Engineer: The target is an acylphosphatase from Saprolegniaceae, possibly one domain of a larger protein. Its site consists mostly of loops, and the binder is an 87-residue minibinder.

Target sequence: MVLLPSGAAVSVIRSHRLLYPETMVVVHAKATGNVQQVMFRQTIIRAMTKRGITGGATNLKTPARDTVEMTLDGDAATIQTFLDALRTTQPLNSWGARVDALVVLPTGRAVQEHQVTTTNVDERNWNPNVEFYI

Starting binder: QAGRSMGELTPAERFFYRMIDGLPLTDEEARALVRLMRAYNAGERISERDRRIVERLVRRLERQDPDEDLARFIEQTKRLLRAASAQ

Backbone model:
């Protein structure tokens, strides 16, 4: 159980922050599509790092090898734009990663509980043959 | 950061890399497998360290009651390992 409100973590403060107030949230979601065995987790977590989103992603075994759970922690507007990009960028990488459906979930695992995270993605970006489109 | 598309790999390479991404591997295991495929393609000998990592991994996977795909991956990995150890 999360004892603190989602988004309670202090974001990095920019010197010009007065123009655009931050709203920090934690979003849980699942993506269904061509999202396993195609470097999808690494693709989206690398893309989160570029956008200042802290997150993680985990392959789900059931009901099929077509679903990834994710957690996103960051600025609400930034996360929304990113989730829209996930839905509309096809493919997401040169291996054909593609989101067919993306559902926001009311709960999920913490970032550090995921298989691929913004902390470990550089160690898991082992395949130089993949080109990223997001 | 140009990378190769999935279509530029041979069917055997595509299957191998798909399995690496899908299996619950440590980072060390995944890297050793990638280096194995690279050594095989280059006609080069796999390092002793990587050989030991891959051999240990194969034994672990064999104990997991492999389905058809995992069994194919294990056999492919063994063939690559034999070829790259013989260089």
């Amino acid at each position: 159980m999360v004892l603190l409100p989602s988004g309670a973590a202090v974001s990095v403060i920019r010197s010009h922050r007065l123009l655009y107030p931050e709203t920090m949230v934690v979003v849980h979601a699942k993506a269904t599509g061509n999202v396993q065995q195609v470097m999808f987790r690494q693709t989206i977590i690398r893309a989160m790092t570029k956008r200042g989103i802290t997150g993680g992603a985990t392959n789900l075994k059931t009901p099929a090898r077509d679903t990834v759970e994710m957690t996103l922690d960051g600025d609400a507007a930034t996360i929304q734009t990113f989730l829209d990009a996930l839905r509309t960028t096809q493919p997401l990488n040169s291996w054909g990663a593609r989101v067919d459906a993306l559902v926001v979930l009311p709960t999920g695992r913490a970032v550090q509980e995921h298989q691929v995270t913004t902390t470990n993605v550089d160690e898991r970006n082992w395949n130089p043959n993949v080109e990223f489109y997001i | 950061q140009a990378g190769r598309s999935m279509g530029e790999l041979t069917p055997a390479e595509r299957f191998f890399y798909r399995m690496i991404d899908g299996l619950p591997l440590t980072d060390e295991e995944a890297r050793a497998l990638v280096r194995l495929m690279r050594a095989y393609n280059a006609g080069e000998r796999i390092s002793e360290r990587d050989r030991r990592i891959v051999e240990r991994l194969v034994r672990r996977l064999e104990r997991q009651d492999p389905d058809e795909d995992l069994a194919r991956f294990i056999e492919q990995t063994k063939r690559l390992l034999r070829a790259a150890s013989a260089q």

Analyst: The structures and every shift in binding are computational predictions, unconfirmed by measurement. Initially, binder Asp21 hydrogen-bonds to the backbone of target Gln37, Val38 and Met39 and forms a salt bridge with target Arg41. The binder's second helix meets target Glu123, Arg124 and Trp126.

Engineer: Do Arg4→Asn, Arg18→Phe, Met19→Leu and Ile20→Glu strengthen the starting binder's hold?

Analyst: No, predicted binding gets weaker. Originally, Arg4, Arg18 and Ile20 rest against target Asn129, Gln37 and Trp126 respectively, while Met19 grazes Gln37. This design has no reliable pose, but putting a charge where isoleucine meets an aromatic ring may be costly.

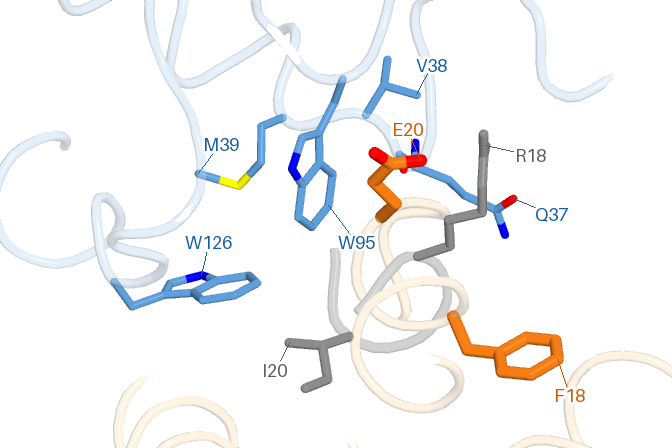
Ile20→Glu and Arg18→Phe near target Gln37, Trp95 and Trp126, with old side chains gray, new ones orange and target residues blue. These views use one predicted model apiece and draw its polar contacts as dashes; the discussion ignores those that don't recur across predictions.

Engineer: Is the design with Gln1→Asn, Leu9→Phe and Asp67→Glu worse at binding than the running best?

Analyst: Yes, it is predicted to be worse, so the start remains the running best. Gln1 has no stable contact, Leu9 brushes target Trp95 and Asn129, and Asp67 brushes target Arg65. Such light contacts, with the new pose uncertain, don't explain the loss.

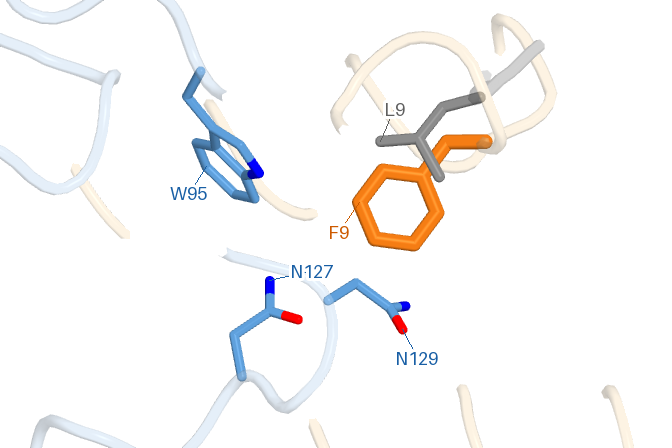
Leu9→Phe with target Trp95, Asn127 and Asn129.

Engineer: Is it correct that Asp27→Val with Arg31→Asn outperforms the running best?

Analyst: Correct; it outperforms it in the predictions, and both replacements carry forward. Asp27 has a salt bridge with target Arg124 but sits near the like charge of target Glu123, whereas valine packs against both. Asn31 gives up arginine's salt bridge to Glu123 but keeps the hydrogen bond to its backbone. Relieving repulsion may outweigh the lost bridges, though neither replacement is isolated.

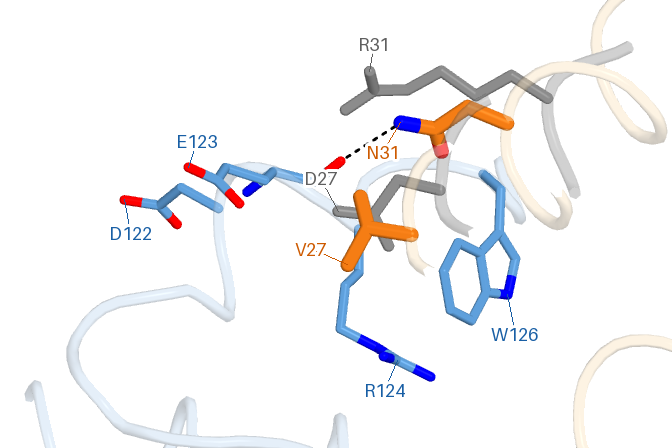
Asp27→Val and Arg31→Asn with target Glu123 and Arg124.

Engineer: Do Gln1→Asn and Ala30→His tighten the binder's grip?

Analyst: No, computed binding gets much weaker. Neither original residue touches the target steadily, and the design cannot be placed with confidence, so the contacts offer no explanation.

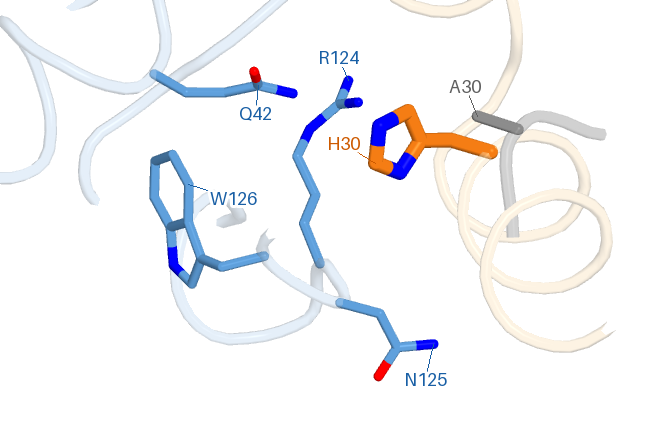
Ala30→His with target Arg124, Asn125 and Trp126.

Engineer: Is the design with Ser5→Pro, Met6→Pro, Arg14→Lys and Leu70→Asp worse than the running best?

Analyst: No, it is predicted to be better, and all four are kept. Lys14 lies against target Trp95, which arginine only skims. Asp70 comes just within reach of target Arg65, and binder Asp67 gains a salt bridge to that arginine. Neither proline makes lasting contact. Lysine's hydrocarbon stem may suit the indole ring, and added negative charge may suit Arg65, but their contributions can't be separated.

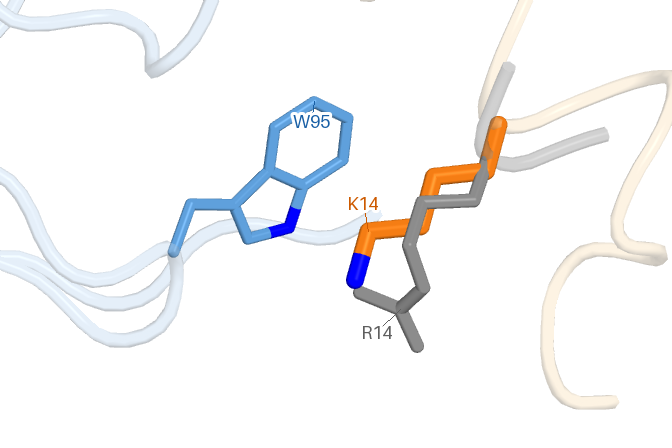
Arg14→Lys with target Trp95.

Engineer: Is it correct that Lys14→Trp with Val27→Asp beats the running best?

Analyst: Incorrect; it is expected to underperform. Trp14 still meets target Trp95, and binder Pro6 joins it, but Leu9 loses its packing there and Arg18 loses its hydrogen bond to the backbone of target Gln37. Asp27 regains the bridge to target Arg124 along with the like-charge approach to target Glu123. That again suggests an acid fits poorly here, though tryptophan may share the blame.

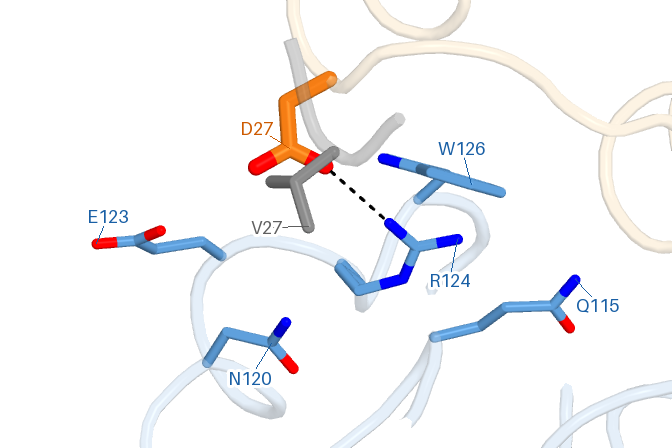
Val27→Asp with target Asn120, Glu123 and Arg124.

Engineer: Do Tyr17→Arg, Val34→Gln and Arg38→Ala strengthen binding?

Analyst: No, modelled binding falls sharply, with no dependable pose. In the running best, Tyr17 leans on target Trp95, while binder Val34 and Arg38 lightly touch target Trp126. More polar side chains at 17 and 34 may suit those rings less well.

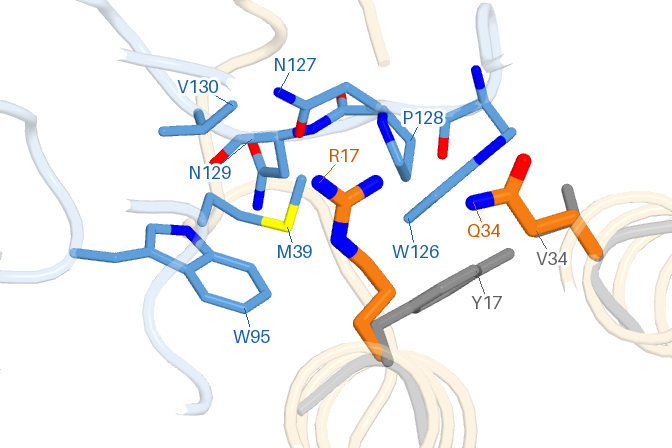
Tyr17→Arg and Val34→Gln, overlaid on the earlier pose, with target Trp95 and Trp126.

Engineer: Is binding worse with Ala2→Asp, Arg18→His, Val27→Asn and Arg38→Leu?

Analyst: Yes, it is predicted to be far worse, and the new contacts are uncertain. Arg18 hydrogen-bonds to the backbone of target Gln37, which the shorter histidine may not reach. Polar asparagine may also disturb Val27's packing against target Asn120, Glu123 and Arg124. Binder Ala2 and Arg38 have little or no contact to lose.

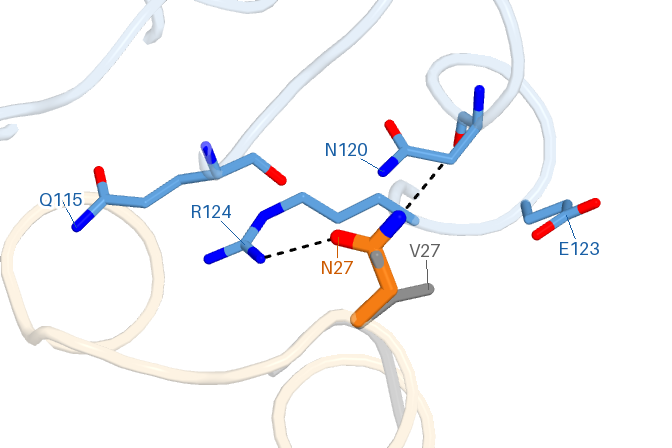
Val27→Asn with target Asn120, Glu123 and Arg124.

Engineer: Is it correct that Leu9→Ser, Asp21→Ser, Val27→Ala and Ala30→Glu together outperform the running best?

Analyst: Incorrect; the design is predicted to underperform badly and has no trustworthy pose. Serine lacks the charge and reach that Asp21 uses to hold target Arg41 and the backbone from Gln37 to Met39, a plausible cause. Smaller residues at 9 and 27 may also shed packing, and Glu30's effect near target Arg124 is unknown.

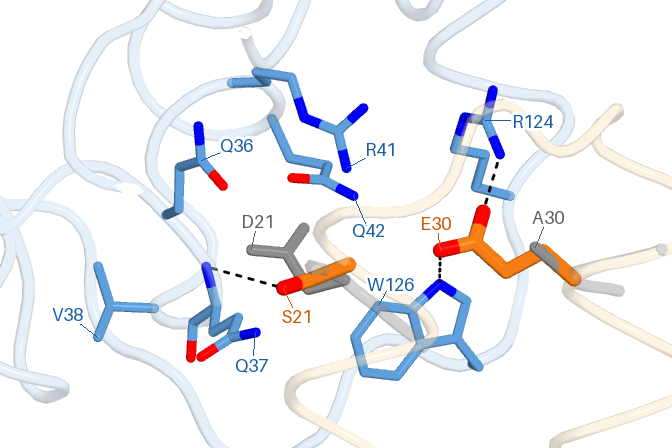
Asp21→Ser and Ala30→Glu with target Gln37, Arg41 and Arg124.

Engineer: Do Gly3→Gln, Lys14→Glu, Arg18→Tyr and Ala30→Val improve the hold?

Analyst: No, computed binding is much weaker, and the pose is unresolved. Lys14 and Arg18 both lie against target Trp95, and Arg18 also bonds to target Gln37. Aromatic faces attract cations, so removing both positive charges may hurt. Gly3 has no steady partner, and Ala30 only grazes target Arg124.

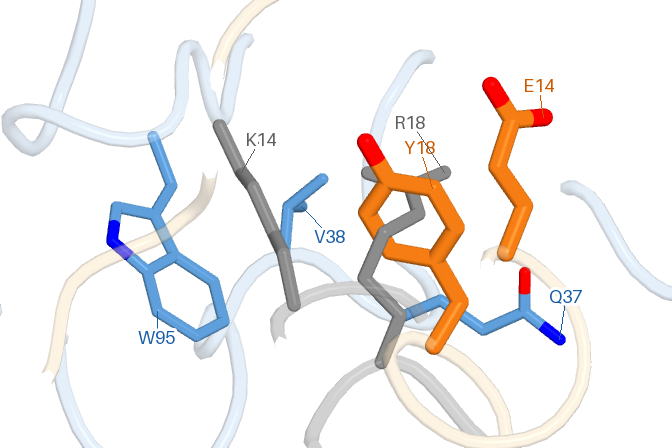
Arg18→Tyr and Lys14→Glu with target Gln37 and Trp95.

Engineer: Is Tyr17→Thr with Val34→Leu worse than the running best?

Analyst: Yes, far worse by prediction. Threonine is probably too short to reproduce tyrosine's packing against target Trp95, while leucine adds bulk where Val34 just reaches target Trp126. Without a reliable pose, either could be responsible.

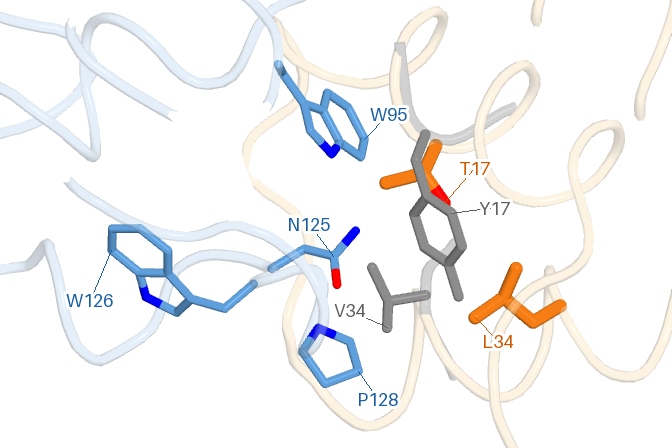
Tyr17→Thr and Val34→Leu with target Trp95 and Trp126.

Engineer: Is it correct that Tyr17→Phe, Arg18→Asn and Asn31→Leu together beat the running best?

Analyst: Incorrect; predicted binding falls far short, with no clear placement. Phenylalanine keeps the ring that meets target Trp95 but drops the hydroxyl. Asn18 may not reach target Gln37, and leucine's side chain cannot hydrogen-bond to the backbone of target Glu123 as asparagine's can. Lost polar contacts are a plausible reason.

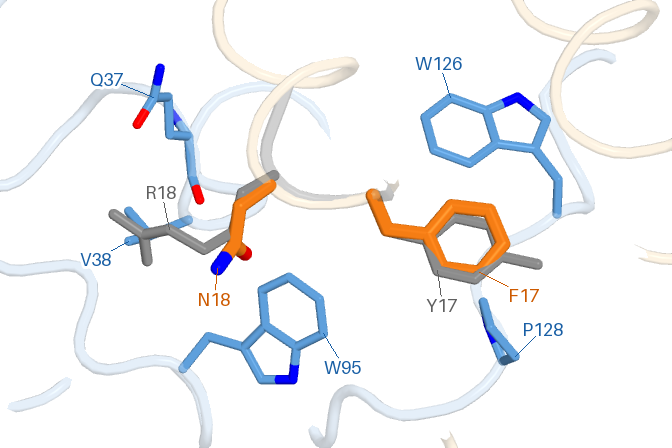
Arg18→Asn and Tyr17→Phe, overlaid on the earlier pose, with target Gln37 and Trp95.

Engineer: Do Arg4→Lys, Gly22→Ala and Ala30→His strengthen the hold on the target?

Analyst: Yes, they greatly strengthen predicted binding, and this becomes the running best. Where glycine hardly touches, Ala22 packs against target Gln37, and its backbone hydrogen-bonds to target Asn59. His30 reaches well beyond alanine, lying against target Arg124 and Trp126 and hydrogen-bonding to Arg124 and the backbone of target Asn125. Position 4 has no steady contact either way.

Alanine may also stabilize the helix, and histidine's polar ring seems suited to this loop. Yet Ala30→His fares badly alongside Gln1→Asn on an earlier binder, so its value may depend on the surrounding sequence.

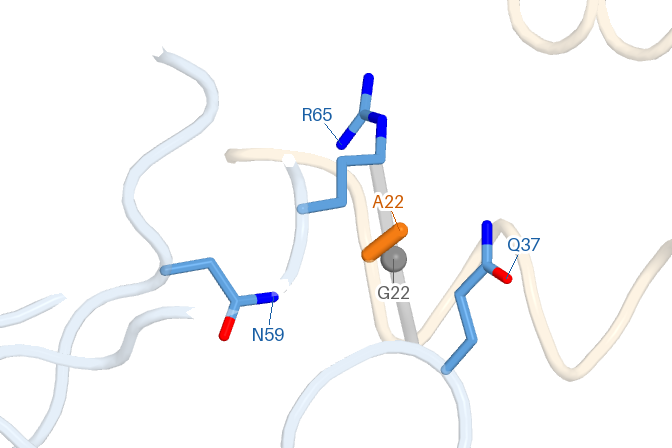
Gly22→Ala with target Gln37, Asn59 and Arg65.

Engineer: Is the design with Gln1→Asn, Ala2→Ser and Pro24→Gly worse at binding?

Analyst: Yes, it is modelled as far worse. Positions 1 and 2 still lack stable contacts and position 24 still brushes target Gln115, but binder His30 loses its packing against target Trp126. Glycine may loosen the loop before the second helix, though the contacts hardly explain so large a drop.

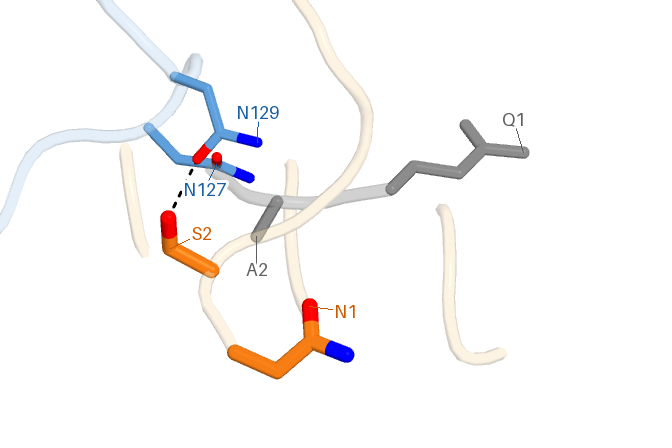
Ala2→Ser and Gln1→Asn with target Asn127 and Asn129, the old binder overlaid on the new pose.

Engineer: Is it correct that Tyr17→Phe, Pro24→Thr and His30→Val together outperform the running best?

Analyst: Incorrect; the design is expected to underperform by a wide margin, and its pose is uncertain. Valine lacks the ring and hydrogen-bonding groups that His30 offers target Arg124, Asn125 and Trp126. That may matter, as may changing Tyr17, now against target Asn127, or the rigid Pro24.

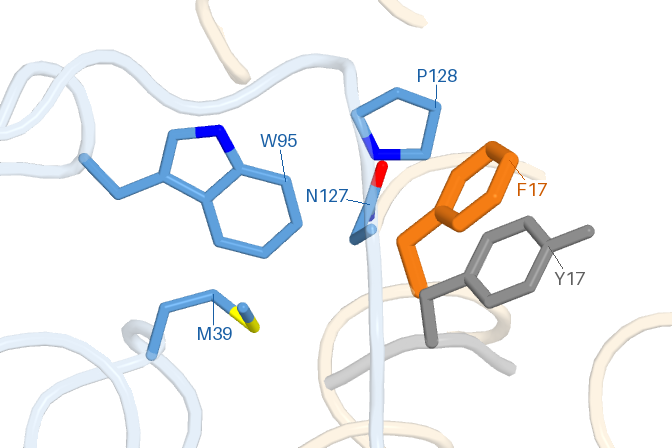
Tyr17→Phe with target Trp95 and Asn127.

Engineer: Do Ala22→Leu, Leu23→Tyr and Asp70→Ser strengthen binding?

Analyst: No, predicted binding gets much weaker. Leu22 keeps alanine's contacts and adds packing against target Arg65, while Tyr23 only skims target Arg41. Ser70 loses aspartate's salt bridges to target Lys61 and Arg65, and binder Asp67 loses its bridge too. The lost charge pairing probably matters, although the bulkier leucine could contribute by disturbing Arg65.

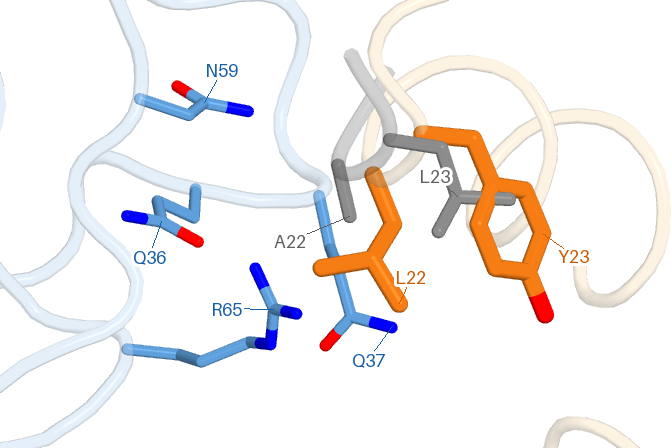
Ala22→Leu and Leu23→Tyr with target Gln37, Asn59 and Arg65.

Engineer: Is the design with Leu9→Tyr, Tyr17→Met, Val27→Phe and Asp67→Lys worse than the running best?

Analyst: Yes, it is computed to be far worse, with no credible pose. Lysine puts a positive charge where Asp67 pairs with target Arg65, which likely repels. Larger rings may not fit where Leu9 meets target Trp95 and Val27 meets target Asn120, Glu123 and Arg124, and methionine may not match Tyr17 against target Asn127.

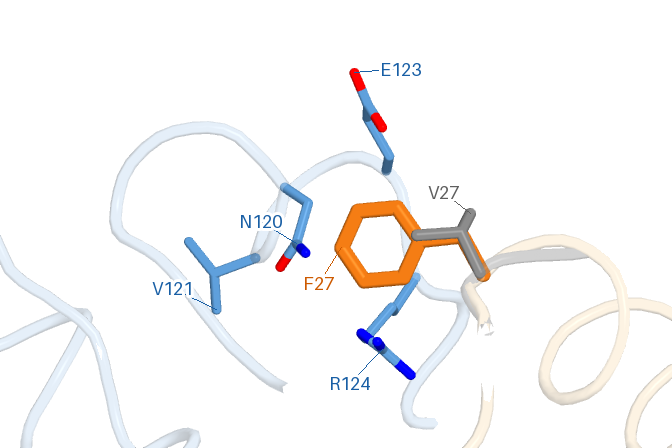
Val27→Phe, overlaid on the earlier pose, with target Asn120, Glu123 and Arg124.

Engineer: Which design is best overall?

Analyst: The one carrying Arg4→Lys, Ser5→Pro, Met6→Pro, Arg14→Lys, Gly22→Ala, Asp27→Val, Ala30→His, Arg31→Asn and Leu70→Asp. It is predicted to bind far better than the start, with a confidently modelled interface.

Final sequence: QAGKPPGELTPAEKFFYRMIDALPLTVEEHNALVRLMRAYNAGERISERDRRIVERLVRRLERQDPDEDDARFIEQTKRLLRAASAQ

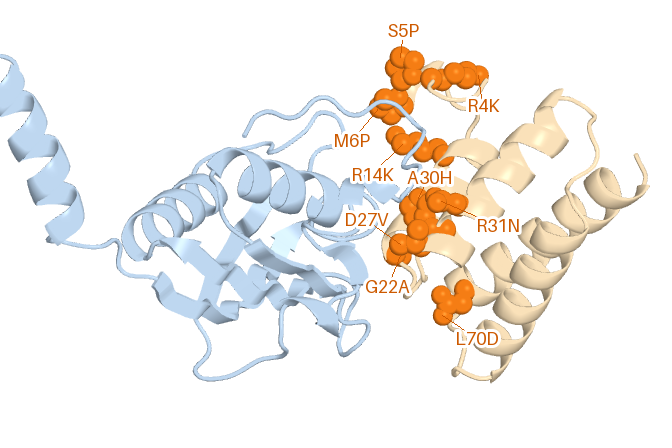
The final complex, with the target pale blue, the binder pale orange and side chains that differ from the start as orange spheres.

Engineer: What does this target want from a binder?

Analyst: The replacements come in groups, so each preference is an inference. On the first helix, the predictions favor Asp21 against target Arg41 and the backbone from Gln37 to Met39, with a small Ala22 beside it. They favor nonpolar Leu9 and the long, positive Lys14 and Arg18 around target Trp95, and Tyr17 against target Asn127.

On the second helix, they favor compact, nonpolar Val27 and hydrogen-bonding His30 and Asn31 along the target stretch from Asn120 to Trp126. Acidic Asp67 and Asp70 complement the positive patch of target Lys61 and Arg65.

The predictions argue against an acid beside target Glu123, against removing the acids at binder positions 21, 67 and 70, and against replacing Tyr17, Arg18 or Pro24. Even positions with little contact deserve care, since designs changing only those can lose much of their predicted binding.